Side-chain replacements in a minibinder against a putative Leptospiraceae methyltransferase

The target was a putative 3-demethylubiquinone-9 3-methyltransferase (glyoxalase superfamily) from Leptospiraceae, or possibly one domain of it: MAAPKKKKTSGTKTKSNSKKLDYHANPTHSITPFLMFNANIEEVAKFYASVFKKSKIITANPMQGEFILNGQKFTAYNGGPEFKFTWGVSFMISVETQREVDYYWNALLANGGKESMCGWLQDQFGMYWQVTPKILLQLISHKDPIKAERATQAMLKMRKIDIATLKEAVS

The starting design was an 82-residue minibinder: MSPEEREERTKELLALVGWFFWLAYQVLDRLKKRTPMKEVRAFLEAFGRKLEEVVKDNPEALAAFNASAREFMRDVDEEMRK

Structure prediction before any mutation:
């Protein structure tokens, strides 16, 4: 558990040099999700690495994997058919642009994913994701209550979030 | 809709209720910094009502909505006393 990370010498001086590892090697002080899938983990890792452009597969075989997605480290194991993710845990991808929303939405739904409401989806391996533009909160919290109501109503009718439709609702 | 599909839909709506009220707290935090609380309260009450329409035909989700709304509006009322 406790780590190999501390034994090495003067960590502070190498901090600037380890910046080139920021998203490829998760820092030793982070929380790491451990995910039990009912799937071949090599295929899981390849799928997520194809979706998240800043990614690295540290290790992967049919039974276990360790990979970094946009700077976050994950570990995974093929727990077999008794393991099923629940709506109670999801990962939110916060993005700036509609192009990024469209990209993640389509990529995560590939090969048998399922859409849900308000930017939620379940991918082909059963993990739940939210693809959420950062501007969403700003648009639904408009200080004019009529505009905020229109934006909220528009959001509640959406599967994939459409920023232009929300902007029209507050305009 | 099969019983299994109905159960999964219920879980989906329960997740939506939880997520929506998490958003409502974010909205509260954002608006209270720049808007009088009487106006914020009125807005947040109307904000919550939009979700009710989405869940009203699912008894479990509606119950969760009502419970979450009670807790949220209690917290809004407490903010008004500050």
């Amino acid at each position: 558990m406790a780590a190999p990370k501390k034994k090495k010498t003067s960590g502070t001086k190498t901090k600037s040099n380890s910046k080139k590892l920021d998203y490829h090697a998760n820092p030793t002080h982070s929380i790491t999700p451990f995910l039990m899938f009912n799937a071949n983990i090599e295929e899981v890792a390849k799928f997520y690495a194809s979706v998240f452009k800043k990614s690295k597969i540290i290790t992967a075989n049919p039974m276990q994997g360790e990979f970094i997605l946009n700077g976050q480290k994950f570990t995974a194991y093929n727990g077999g058919p008794e393991f099923k993710f629940t709506w109670g845990v999801s990962f939110m991808i916060s993005v700036e642009t509609q192009r990024e929303v469209d990209y993640y939405w389509n990529a995560l739904l590939a090969n048998g994913g399922k859409e849900s409401m308000c930017g939620w989806l379940q991918d082909q391996f059963g993990m739940y994701w939210q693809v959420t533009p950062k501007i969403l909160l700003q648009l639904i919290s408009h200080k004019d209550p009529i505009k905020a109501e229109r934006a909220t109503q528009a959001m509640l009718k959406m599967r994939k979030i459409d920023i232009a439709t929300l902007k029209e609702a507050v305009s | 809709m099969s019983p299994e599909e109905r159960e999964e839909r219920t879980k989906e709506l329960l997740a939506l209720v939880g997520w929506f009220f998490w958003l409502a707290y974010q909205v509260l935090d954002r608006l209270k910094k720049r808007t009088p609380m009487k106006e914020v309260r009125a807005f947040l009450e109307a904000f919550g009502r939009k979700l009710e329409e989405v869940v009203k035909d699912n008894p479990e989700a509606l119950a969760a909505f009502n419970a979450s709304a009670r807790e949220f509006m209690r917290d809004v009322d407490e903010e008004m006393r500050k």

The site spanned a largely aromatic region of the target around Trp87, Met117 and Trp120, and a helical region running from Leu137 to Leu156. The binder's first helix lay across both, its second met the helical region, and its third stayed out of the interface. All structures and binding outcomes here were predicted by computation, and none was measured.

1. Trp19Gln replaced a helix 1 tryptophan that rested against target Cys118, Trp120 and Met155 and hydrogen-bonded to Gln130. The mutant ranked far lower than the starting design and could not be placed reliably on the target. Glutamine can donate a hydrogen bond, but probably could not stand in for the broad nonpolar ring.

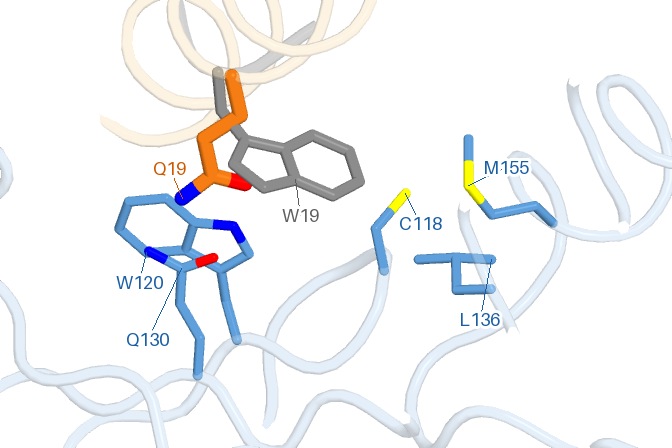
Trp19Gln, with the old side chain in gray, the new in orange, and target Cys118, Trp120, Gln130 and Met155 in blue. Throughout, dashed lines are the polar contacts of just the one model drawn; only those that persist from model to model count as bonds in the text.

2. Glu71Ala removed a helix 3 charge that had no lasting contact with the target. The ranking was essentially unchanged, and the starting design remained the current lead. Alanine likewise stayed clear of the target, which probably explained the indifference.

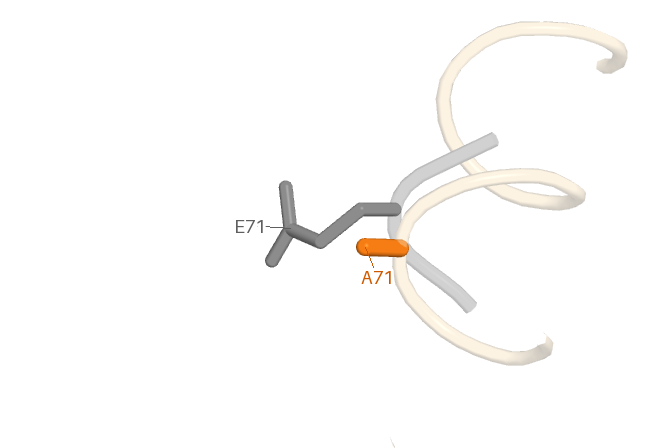
Glu71Ala, with no target residue near enough to draw.

3. Trp19Phe put a smaller aromatic ring where tryptophan met target Cys118, Trp120, Gln130 and Met155. This mutant was expected to be a far weaker binder, and no dependable complex emerged. Aromatic character alone seemed insufficient without the indole's size or its NH donor.

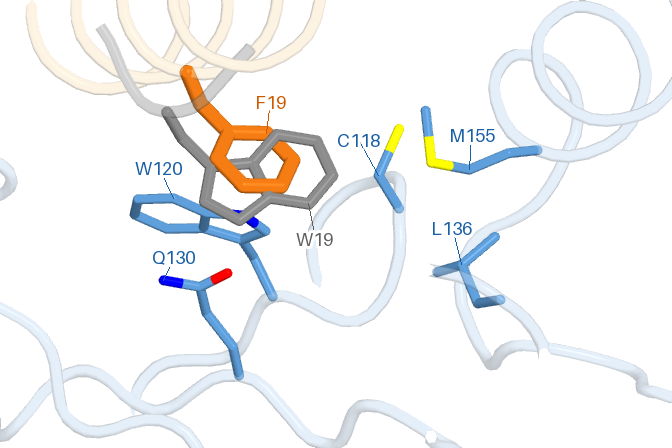
Trp19Phe among target Cys118, Trp120, Gln130 and Met155.

4. Glu12Asp shortened a helix 1 side chain that touched target Trp87 and Met117 and hydrogen-bonded to Ser116. It ranked far lower, with its position on the target uncertain. Since the charge was conserved, lost reach or aspartate's poorer helix propensity was the likely cause.

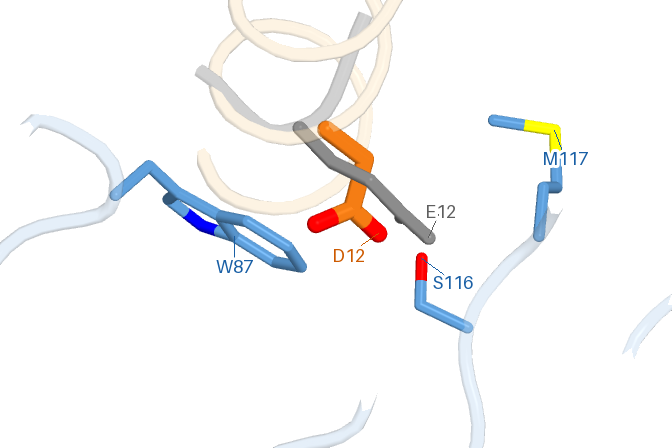
Glu12Asp beside target Trp87, Ser116 and Met117.

5. Arg9Val and Lys11Val changed two helix 1 residues, the first grazing target Met117 and the second lying against Trp87. The pair ranked lower. Val11 still met Trp87, while Val9 had no steady partner. Two β-branched residues may have destabilized the helix, though their effects could not be separated.

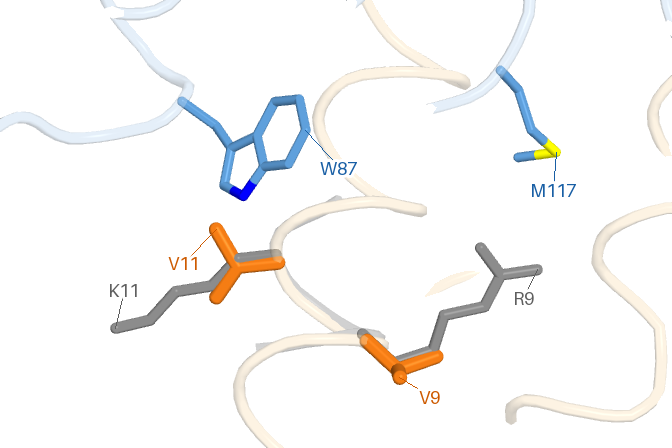
Lys11Val and Arg9Val near target Trp87 and Met117.

6. Gly48Ile and Leu51Met altered helix 2, where the glycine had no regular target contact and the leucine only brushed target Leu156. The mutant ranked higher and became the current lead. Contacts at both positions stayed the same and did not explain the gain; replacing a flexible glycine may have steadied the helix.

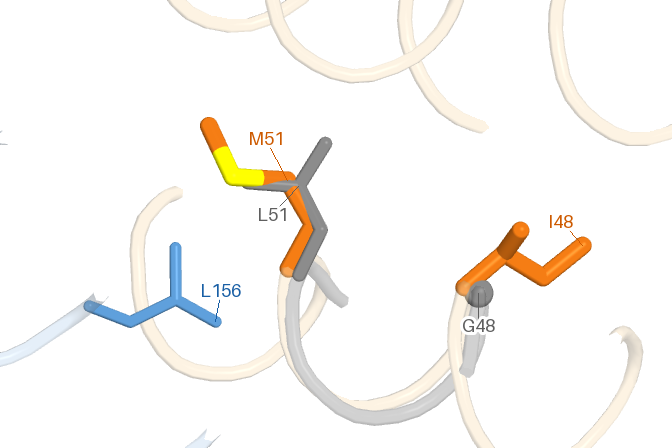
Leu51Met and Gly48Ile with target Leu156.

7. Phe43Arg exchanged a helix 2 ring that sat against target Pro145 and Ala148 for a long, charged side chain. The result was expected to be a stronger binder and was carried forward. Arg43 kept the Pro145 contact and hydrogen-bonded to the backbone of target His142 and Lys143. Guanidinium groups suit exposed loop carbonyls, and this apparently outweighed the contacts that binder Leu31 and Val54 lost.

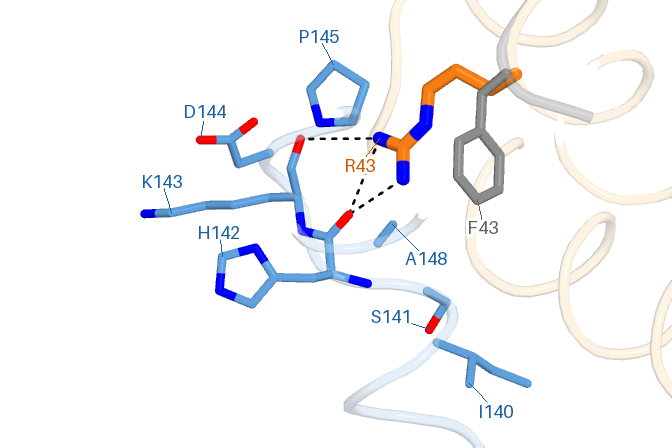
Phe43Arg beside target His142, Lys143, Pro145 and Ala148.

8. Trp22Tyr changed a helix 1 residue touching target Met92, and Lys50Gln a helix 2 residue that met Thr152 and formed a salt bridge with Glu149. The mutant ranked about level with the current lead and was not kept. Tyr22 lost Met92, while Gln50 retained Thr152 and hydrogen-bonded to the backbone of target Gln153. Either the old contacts mattered little or the new bond offset their loss.

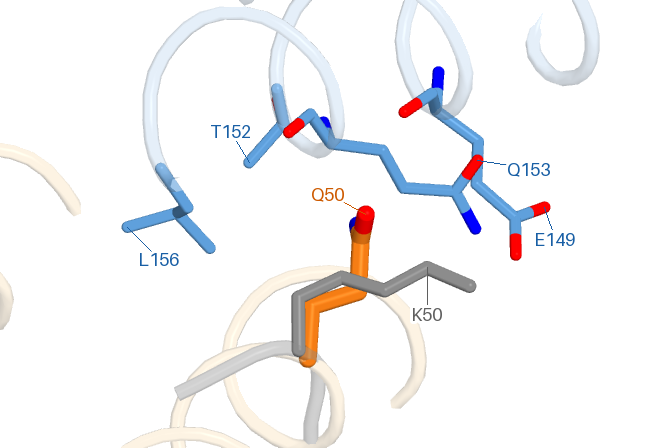
Lys50Gln with target Glu149, Thr152 and Gln153.

9. Lys11Ala, Glu12Gln, Leu16Pro and Phe47Asn were made together. In the current lead, Lys11 grazed target Trp87, Glu12 engaged Trp87 and Ser116, Leu16 covered Met117 and Trp120, and Phe47 lay on Ile140 and Thr152. The combination ranked far lower and gave no trustworthy binding geometry. Proline inside helix 1 was a likely culprit, but any of the others could have contributed.

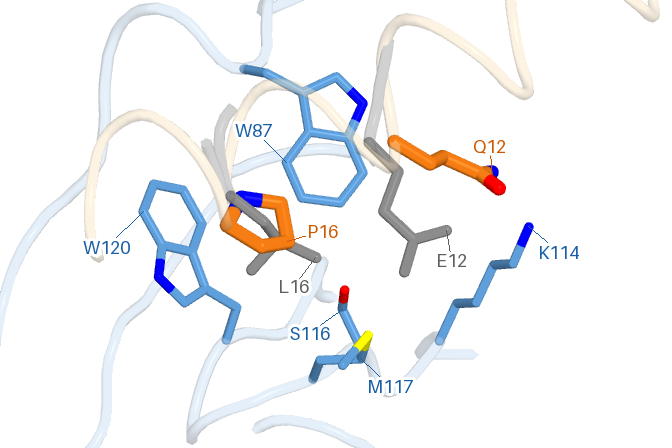
Glu12Gln and Leu16Pro near target Trp87, Ser116, Met117 and Trp120.

10. Arg34Thr replaced a helix 1 residue that lightly touched target Lys143, and Met80Glu a helix 3 residue outside the interface. Predicted binding was about the same, so the current lead stood. Neither new side chain held a target contact, suggesting that both positions were peripheral.

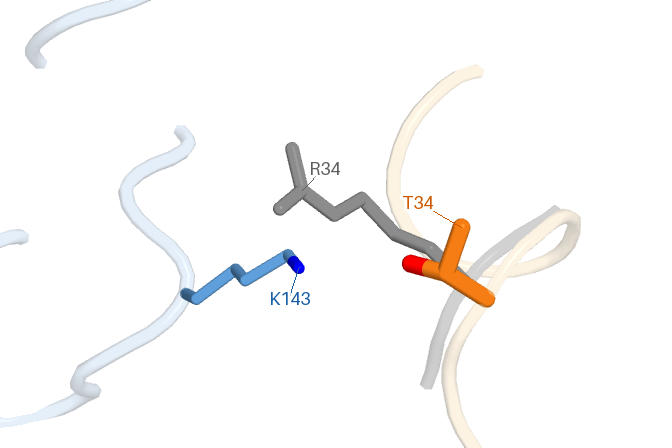
Arg34Thr near target Lys143.

11. Leu16Ile, Phe47Met, Lys50His and Ala67Arg involved all three helices. Leu16 had touched target Met117 and Trp120, Phe47 had touched Ile140 and Thr152, and Lys50 had met Glu149 and Thr152; Ala67 had no partner. This mutant ranked higher, and all four replacements entered the current lead. Ile16 kept the same neighbors, Met47 held its contacts only lightly, and Arg67 made none. His50 hydrogen-bonded to target Glu149 and lay against Gln153. Binder Lys11, Ala15 and Phe20 also settled against target Trp87, Trp120 and Thr152, respectively, so helix 1 may have seated more closely. No single replacement could be credited.

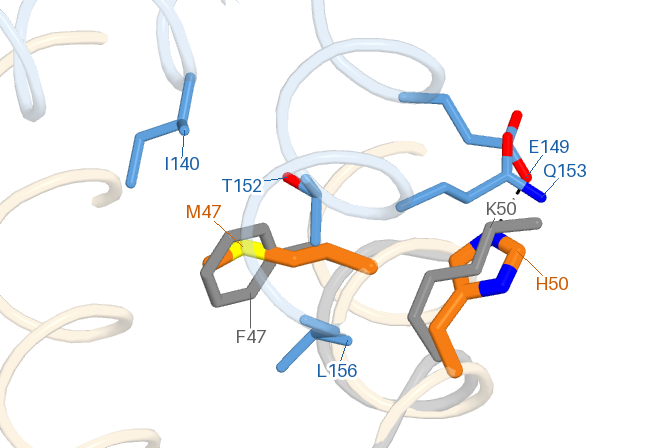
Lys50His and Phe47Met with target Ile140, Glu149, Thr152 and Gln153.

12. Ile16Leu restored leucine where isoleucine touched target Met117 and Trp120, while Trp19Phe replaced the indole that met Cys118, Trp120, Gln130 and Met155. The mutant was expected to be a weaker binder. Leu16 traded Trp120 for Cys118, and Phe19 stayed in the site but lost Met155 and the hydrogen bond to Gln130. Given the result of Trp19Phe alone, the missing indole was the likelier cause.

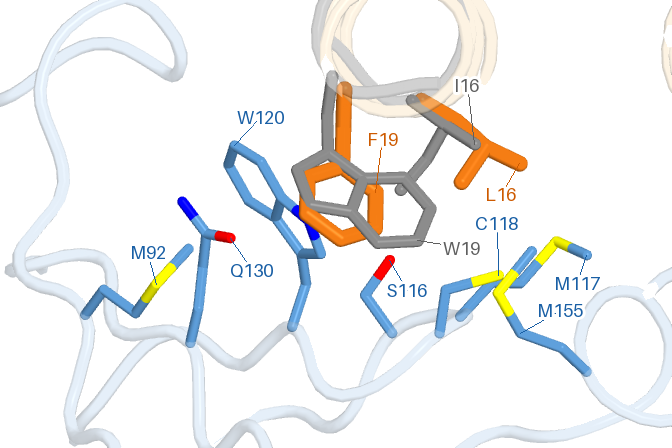
Trp19Phe and Ile16Leu among target Met117, Cys118, Trp120, Gln130 and Met155.

13. Phe20Met, Arg43Gly, Met47Ile and Met51Gln all faced the target's helical region. Binder Phe20 had covered Thr152, Met155 and Leu156, and Arg43 had bonded to the loop backbone; Met47 had skimmed Ile140 and Thr152, and Met51 Leu156. The mutant ranked far lower, with no convincing placement. Removing an aromatic ring and the loop hydrogen bonds at once may have left this region too little support.

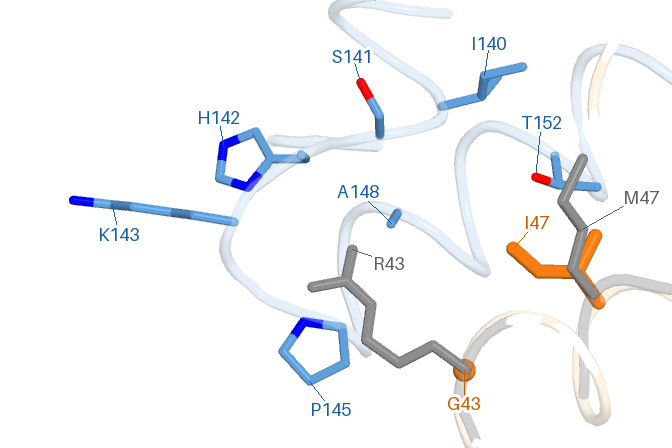
Arg43Gly and Met47Ile near target Ile140, His142, Lys143, Pro145 and Thr152.

14. Phe20Ile removed the helix 1 ring from target Thr152, Met155 and Leu156, and Glu39Asn changed a helix 2 residue that just reached Pro145. Together they ranked lower. Ile20 retained only Leu156, and Asn39 had no stable contact. The smaller, branched side chain probably could not span the phenylalanine's patch, although it was not tested alone.

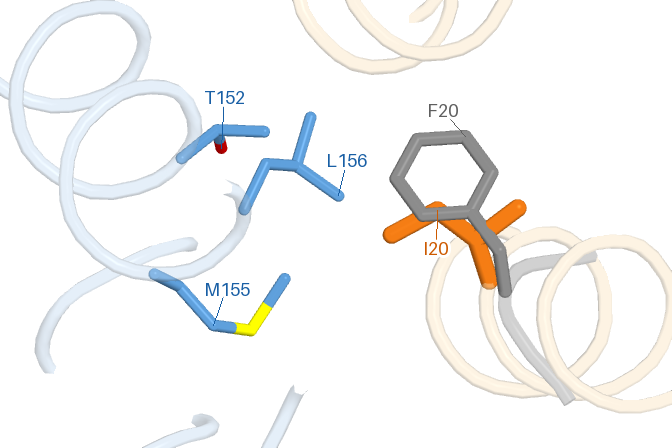
Phe20Ile beside target Thr152, Met155 and Leu156.

15. Glu8Asp shortened a helix 1 residue hydrogen-bonded to target Trp87 and Tyr128, and Leu13Met replaced one that brushed Met117. The ranking hardly moved, and neither was adopted. Asp8 kept only the bond to Trp87, and Met13 had no persistent contact, so the Tyr128 bond appeared dispensable.

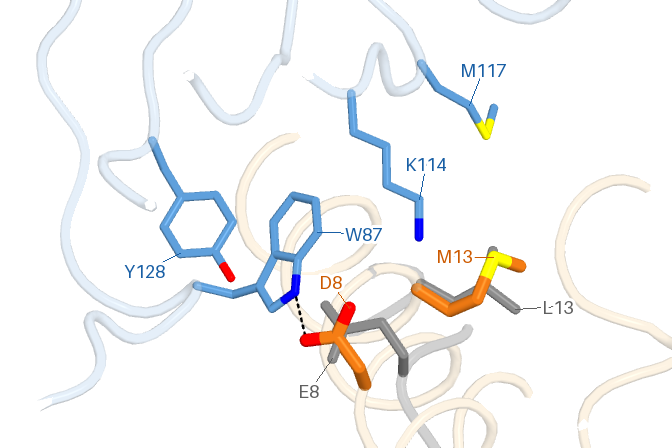
Glu8Asp and Leu13Met with target Trp87, Met117 and Tyr128.

16. Arg30His and Arg43Ala replaced two arginines. Arg30, in helix 1, had lain along target Leu137 and hydrogen-bonded to Ser141, while Arg43 had held the backbone of His142 and Lys143. The mutant was expected to be a far weaker binder, and its complex could not be modelled with confidence. The shorter side chains presumably could not reach these partners, though each one's share of the loss was unknown.

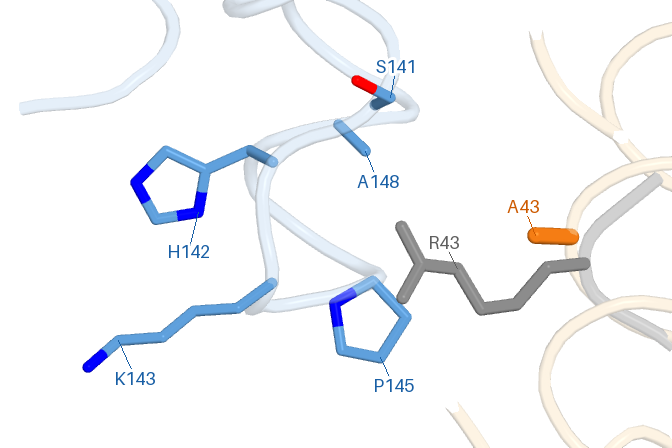
Arg43Ala near target His142, Lys143 and Pro145.

17. Glu12Asp was made again, now in a current lead whose Glu12 touched target Trp87 and hydrogen-bonded to Ser116. It ranked far lower. Asp12 left Trp87 and only grazed Ser116, and binder Glu8 lost its own bond to Trp87. This supported the inference that the position needed glutamate's extra methylene for reach.

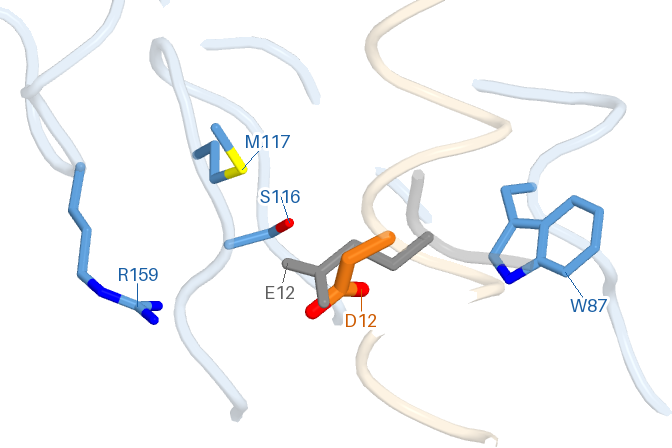
Glu12Asp with target Trp87, Ser116, Met117 and Arg159.

The best design was mutant 11, which ranked far higher than the start and had a confidently predicted interface. It carried Leu16Ile, Phe43Arg, Phe47Met, Gly48Ile, Lys50His, Leu51Met and Ala67Arg.

Its sequence was: MSPEEREERTKELLAIVGWFFWLAYQVLDRLKKRTPMKEVRARLEAMIRHMEEVVKDNPEALAAFNRSAREFMRDVDEEMRK

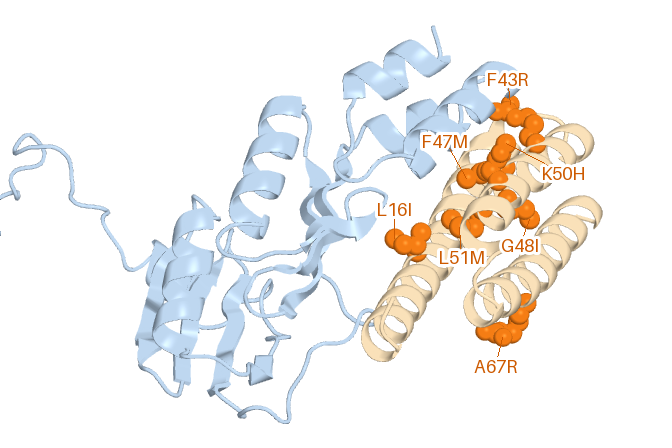
The final complex, with the target in pale blue, the binder in pale orange, and side chains that differ from the start as orange spheres.

The predictions favored a binder anchored through helix 1. Position 19 called for tryptophan, covering target Cys118, Trp120 and Met155 while bonding to Gln130, and position 12 for glutamate, long enough to reach Ser116 and Trp87. Combined replacements suggested, less firmly, an aliphatic residue at 16 over target Met117, phenylalanine at 20 across Thr152, Met155 and Leu156, and arginine at 30 beside Ser141. On helix 2, the predictions preferred arginine at 43 for the target's loop backbone and accepted several polar residues at 50, near Glu149 and Gln153. They argued against shortening binder residues 12 or 19, even conservatively, and probably against shrinking residues 20 or 43 or placing proline or paired valines in helix 1.